Shaping a minibinder against a RelE/ParE family toxin

A protein surface that mixes oily and charged side chains makes two demands on a binder. Its hydrocarbon has to be covered by groups of matching shape, while its charges have to keep their water or find a partner in exchange. The site considered here, on a type II toxin-antitoxin system RelE/ParE family toxin from Moorena, posed both problems. Its helices and a neighbouring strand presented leucine, valine, alanine and phenylalanine among several acidic residues and a few basic ones.

The target sequence, possibly a single domain of the protein, was: MNNSIEVVFDPRAEEDLDAAAQWYAKQSSEAALGFLKEITTVVERISQYPEAYTVVKSQVRRAPTRRFPFYVYYRFDGDRVTVFAVLHIRRAPDAWQMR

The starting minibinder was: EEDREDFDLKGESHIPEEIRILRKAIVFLFGRGGRYATLKFEKNGKDYTLYIYREKNAKTLKIRLKEDEEEEPGPEKEVTPSEFVDILAELLKN

All structures and effects on binding described here came from computer prediction, and none was measured in a laboratory.

In the starting model, the binder's first helix supplied most of the interface. Its I19 rested on target A32 and L33, its L22 and I26 met target L36, and its R23 formed salt bridges with target E14 and D18. Further along, binder V27 and F30 reached the target strand around V7 and F9. The second helix placed binder V85 against target K37 and T40, binder A89 against target L33, and binder D86 in a salt bridge with target K37. Each candidate carried one or two substitutions in the binder and was compared with the baseline, the best design up to that point.

The first candidate combined R23→Q and F30→M, and it ranked far better than the start. Glutamine gave up arginine's salt bridges with target E14 and D18, but stayed against target L17 and L36 and hydrogen-bonded to the backbone of D18. At position 30, phenylalanine had touched target V7, T40, V43 and E44, with a main-chain hydrogen bond to V7. Methionine lay against target F9, T40 and V43, a patch that its flexible chain may fit more easily than a rigid ring. The whole binder also shifted, moving its I15 from target Q22 to S29, and neither substitution could be credited alone. Both entered the new baseline.

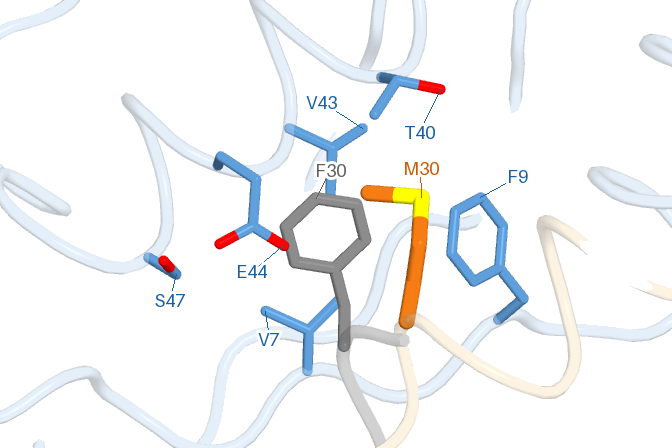
Binder F30→M is shown with the old side chain in gray, the new one in orange, and target residues including V7, F9, T40 and V43 in blue. Only one of the repeated predictions is pictured each time, with dashes for its possible hydrogen bonds; the description keeps to bonds found in a majority of the models.

R20→Q, in the first helix, was predicted to weaken binding. In the baseline, this arginine formed a salt bridge with target D18 and leaned on target Q22. Glutamine still hydrogen-bonded to D18 but no longer touched Q22. A shorter, neutral side chain was probably a poorer partner for the carboxylate, and arginine was retained.

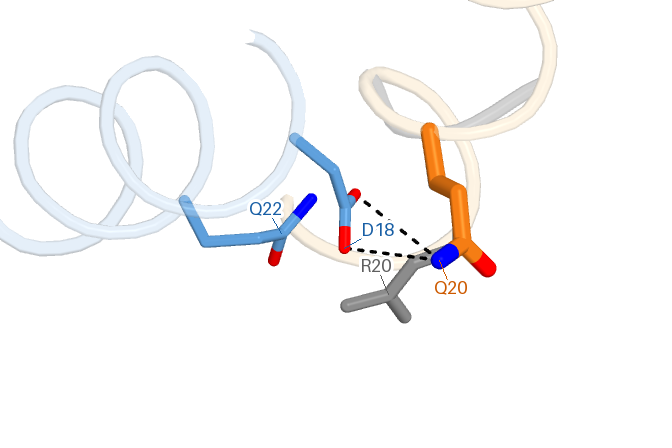
Binder R20→Q is shown with target D18 and Q22.

With I19→F, the design ranked far worse. Isoleucine in the first helix had nestled against target A25, A32 and L33, and phenylalanine touched all of these plus S29. Elsewhere, however, binder I15 left target S29, binder L92 left target L33, and binder Q23 lost its hydrogen bond to target D18. The larger ring seems to have made room for itself at its neighbours' expense, a reason to inspect the whole interface after any substitution. The baseline stood.

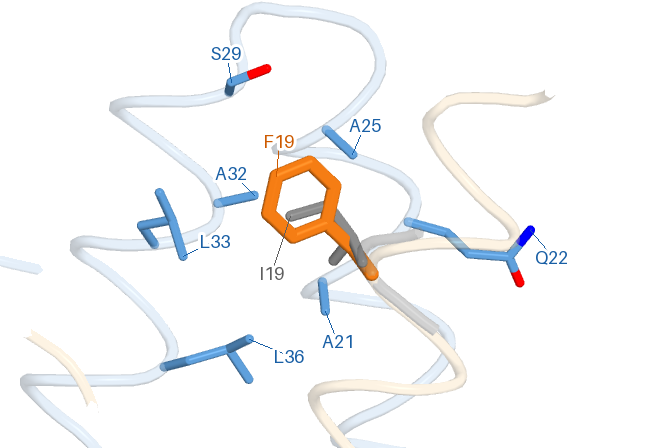
Binder I19→F is shown among target A25, S29, A32 and L33.

Pairing I15→L with M30→F was predicted to weaken binding greatly. Leucine touched target S29 just as isoleucine had. The restored phenylalanine recovered its original contacts, including the main-chain hydrogen bond to target V7, but lacked methionine's contact with target F9. Binder R20 also lost hold of target D18 and Q22. This supported the idea that methionine suited position 30, although the leucine could have contributed to the decline. Neither substitution was kept.

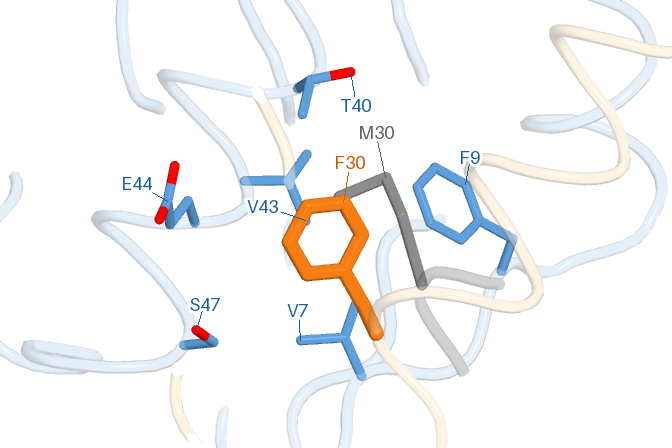
Binder M30→F is shown with target V7, F9, T40, V43 and E44.

The candidate carrying Q23→L and S82→Y ranked far worse and was set aside. Leucine covered the same target residues as glutamine, L17, D18 and L36, but its side chain could not hydrogen-bond to the D18 backbone. On the second helix, serine had touched target K37, whereas tyrosine lay against target T41, and binder D86 stopped resting on K37. Either the loss of a polar group beside an aspartate or the added bulk at position 82 could have been responsible.

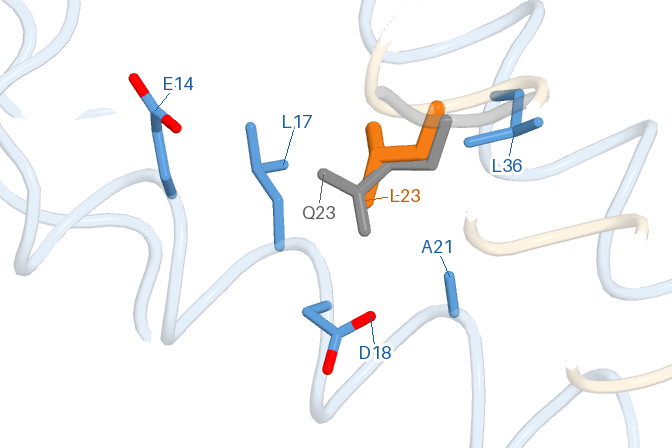
Binder Q23→L is shown with target E14, L17, D18 and L36.

R20→N together with A89→V also ranked far worse, leaving the baseline unchanged. Asparagine, like glutamine before it, replaced the salt bridge to target D18 with a hydrogen bond and lost the contact with target Q22. Valine on the second helix touched target L33 as alanine had, but nearby binder L92 lost its own contact with L33. The result fitted a preference for arginine at position 20, with crowding by the branched valine as a possible further cost.

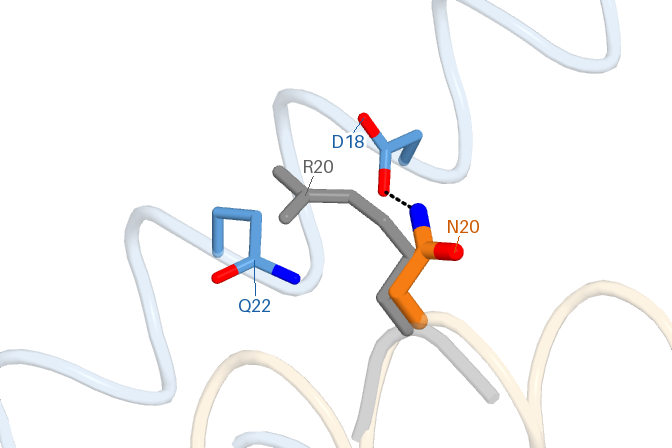
Binder R20→N is shown beside target D18 and Q22.

The loop substitution N57→L left the ranking about the same. Asparagine had only grazed target S4, while the leucine residue formed a main-chain hydrogen bond with S4 and rested against target E6. Such a bond needs no particular side chain, and the added contacts brought no evident benefit. The baseline kept asparagine.

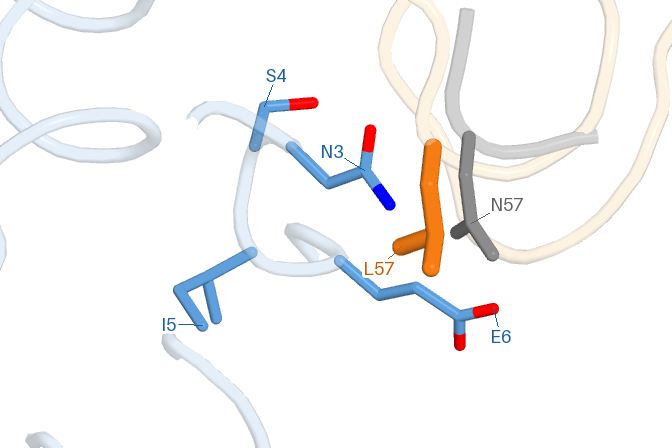
Binder N57→L is shown with target N3, S4, I5 and E6.

Introducing I26→T and R32→E was predicted to weaken binding sharply. Threonine in the first helix still touched target L36, but it offered that leucine less hydrocarbon than isoleucine had, along with a hydroxyl that is costly to bury. In the loop after the helix, glutamate lay against target E6 as arginine had, now putting one acid beside another. Both were plausible penalties, though the contacts changed too little to settle the matter. The pair was discarded.

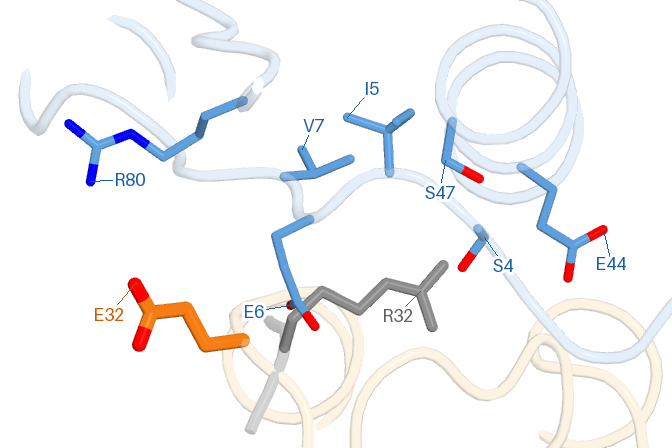
Binder R32→E is shown with target residues including E6, V7, E44 and R80.

A candidate with I19→M and R20→E ranked far worse and was not carried forward. Methionine kept isoleucine's contacts with target A32 and L33 but not A25. Glutamate turned the salt bridge with target D18 into a close approach of two negative charges, and binder V85 and L92 lost their respective contacts with target T40 and L33. Repulsion was a likely cause, consistent with the other replacements of R20, but the methionine's share was unknown.

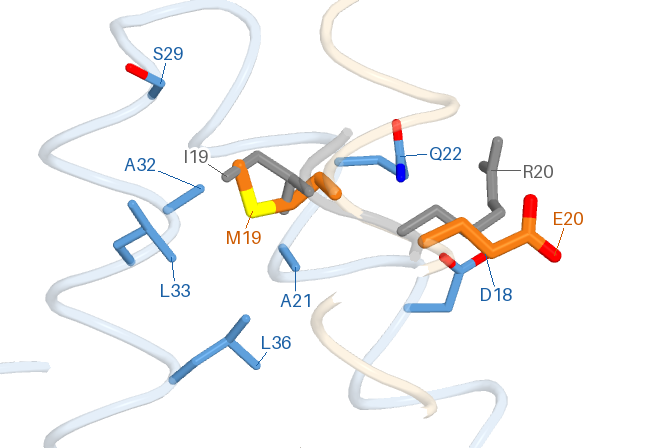
Binder I19→M and R20→E are shown with target D18, Q22, A32 and L33.

E18→Q ranked better and joined the baseline. This position in the binder's first helix made no persistent contact with the target as either glutamate or glutamine, so the contacts did not explain the gain. One possibility was that removing a negative charge eased the approach to an acidic stretch of the target, since charges act on each other without touching.

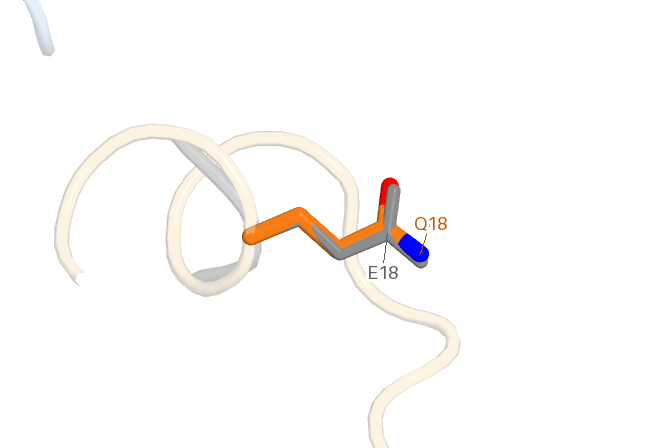
Binder E18→Q is shown alone, with no target residue near enough to be drawn.

Two substitutions in the second helix, S82→D and D86→Q, were together predicted to weaken binding. In the updated baseline, binder S82 touched target K37 and hydrogen-bonded through its backbone to target E44, whereas aspartate bonded to target T41. Binder D86 had formed a salt bridge with target K37, and glutamine made no lasting contact at all. Losing that charge pair may have outweighed a new salt bridge between binder R54 and target E44. The baseline was retained.

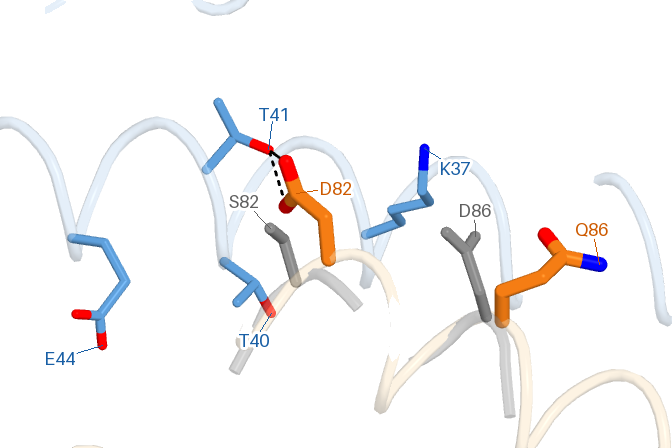
Binder S82→D and D86→Q are shown with target K37, T40, T41 and E44.

When I19→Q was combined with A58→L, the candidate ranked far worse and was dropped. Glutamine remained against target A25 and A32 and hydrogen-bonded to the A32 backbone, but it lost isoleucine's contact with target L33. Binder A89 came away from L33 too. In the loop, alanine had brushed target N2 and S4, and leucine found no stable partner. A polar amide on a hydrophobic patch seemed the likelier problem, even with a hydrogen bond to compensate.

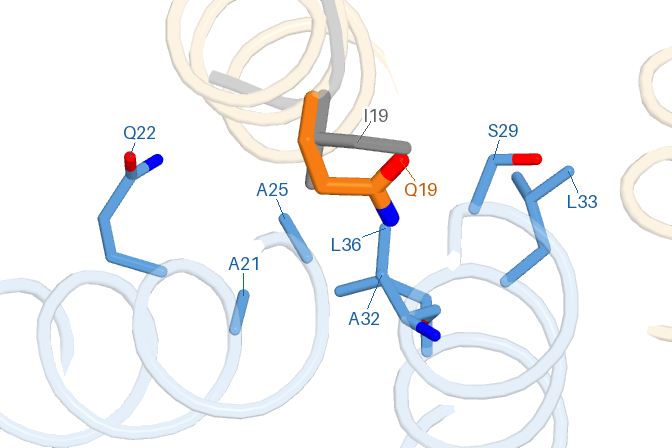
Binder I19→Q is shown with target A25, A32, L33 and L36.

I15→P with I19→M ranked worse, so neither was adopted. Proline barely reached target S29, on which isoleucine had rested. Methionine spread beyond target A25, A32 and L33 to S29 and L36, yet binder A89 and L92 both lost target L33, and binder Q23 lost its hydrogen bond to target D18. As with phenylalanine, a wider reach at position 19 may have disturbed the surrounding fit, although the proline's effect could not be separated.

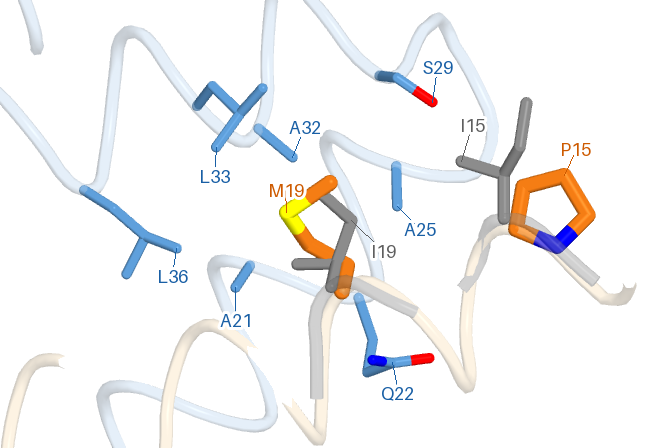
Binder I15→P and I19→M are shown with target A25, S29, A32, L33 and L36.

Combining N57→L with L92→Y made little difference to predicted binding. Leucine kept asparagine's contact with target E6 but not its backbone hydrogen bond to target N2. Tyrosine, near the end of the second helix, preserved the contact with target L33 and added one with target S29. Both positions appeared tolerant of these substitutions, and the baseline stayed as it was.

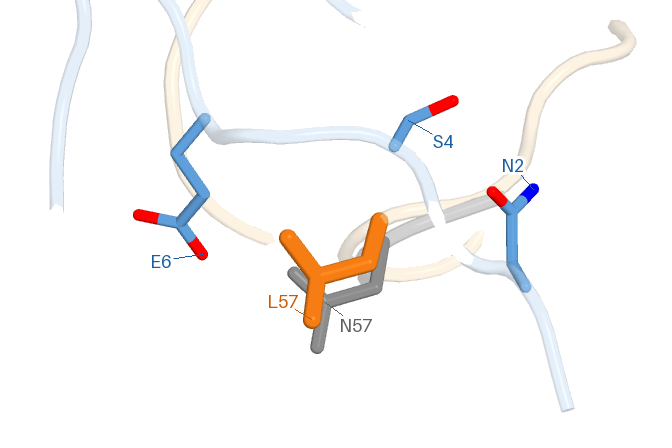
Binder N57→L is shown with target N2, S4 and E6.

The pair Q23→A and S82→E ranked far worse and was rejected. The binder could not be placed reliably on the target, so there were no new contacts to interpret. Alanine would presumably have forfeited much of glutamine's contact with target L17, D18 and L36. Glutamate would have brought a longer, negative side chain to a position that lay near target E44 as well as K37. Both explanations remained conjecture.

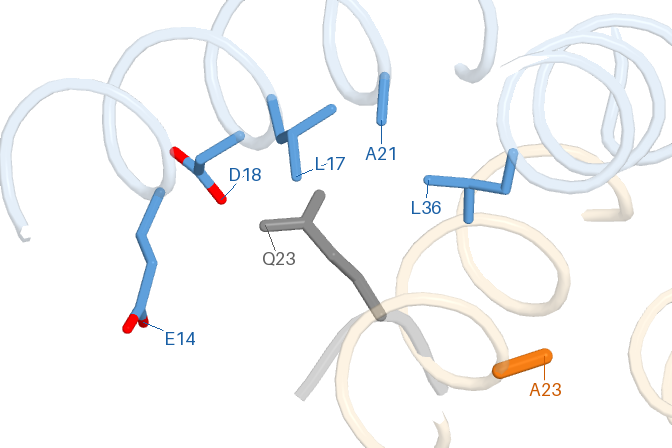
Binder Q23→A is laid onto the baseline's pose, with target E14, L17, D18 and L36.

R32→P with S82→A was predicted to strengthen binding, and both were kept. Arginine had touched target E6, V8 and R80, bringing its positive charge close to that of R80. Proline kept the contacts with E6 and V8 without that repulsion, and it may also have stiffened the loop. Glutamate had removed the positive charge too, in a candidate that fared far worse, so a neutral residue may fit best between an acid and a base. Alanine at position 82 stayed against target K37, though the backbone hydrogen bond to target E44 disappeared. The gain belonged to the pair, since neither substitution was tested alone.

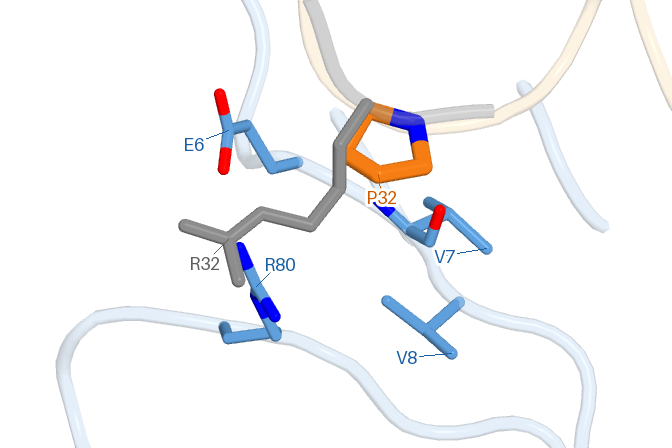
Binder R32→P is shown with target E6, V7, V8 and R80.

That candidate was the best overall. It carried E18→Q, R23→Q, F30→M, R32→P and S82→A, ranked far better than the start, and had a confidently predicted interface.

Its sequence was: EEDREDFDLKGESHIPEQIRILQKAIVFLMGPGGRYATLKFEKNGKDYTLYIYREKNAKTLKIRLKEDEEEEPGPEKEVTPAEFVDILAELLKN

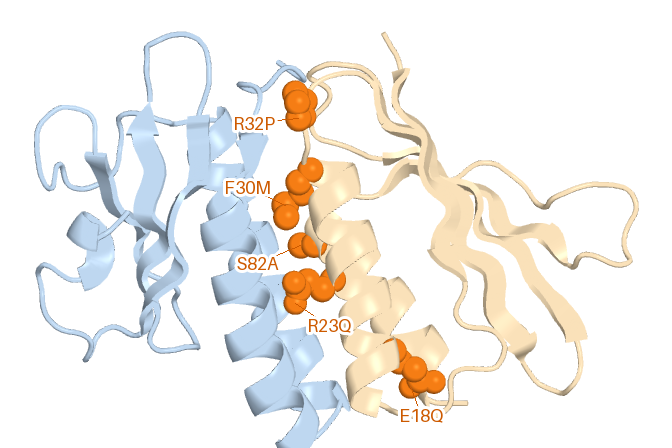
The final complex is shown with the target in pale blue, the binder in pale orange, and the side chains that differ from the start as orange spheres.

For this target, the predictions favored a first helix with moderately sized hydrophobic side chains: binder I19 on target A32 and L33, binder I26 on target L36, and binder M30 on target F9, T40 and V43. An aromatic ring at position 19 was costly by itself, and every candidate with methionine or glutamine there also ranked lower. Beside target D18, the preferred partners were a long, positive arginine at binder position 20 and, on the evidence of paired substitutions, glutamine at 23. That glutamine's hydrogen bond was absent from the final model, so its fit may have mattered more than the bond.

On the second helix, the favored design had a small, uncharged residue at 82, an aspartate at 86 for target K37, valine at 85 against target K37 and T40, and nonpolar cover for target L33 from positions 89 and 92. It also had a neutral proline at binder position 32, near target E6 and V8, and a neutral glutamine at binder position 18, outside the contact surface. The predictions argued against acids at binder positions 20, 32 and 82, bulk at 82, and a polar residue at 26, although each of these was tested only alongside another substitution.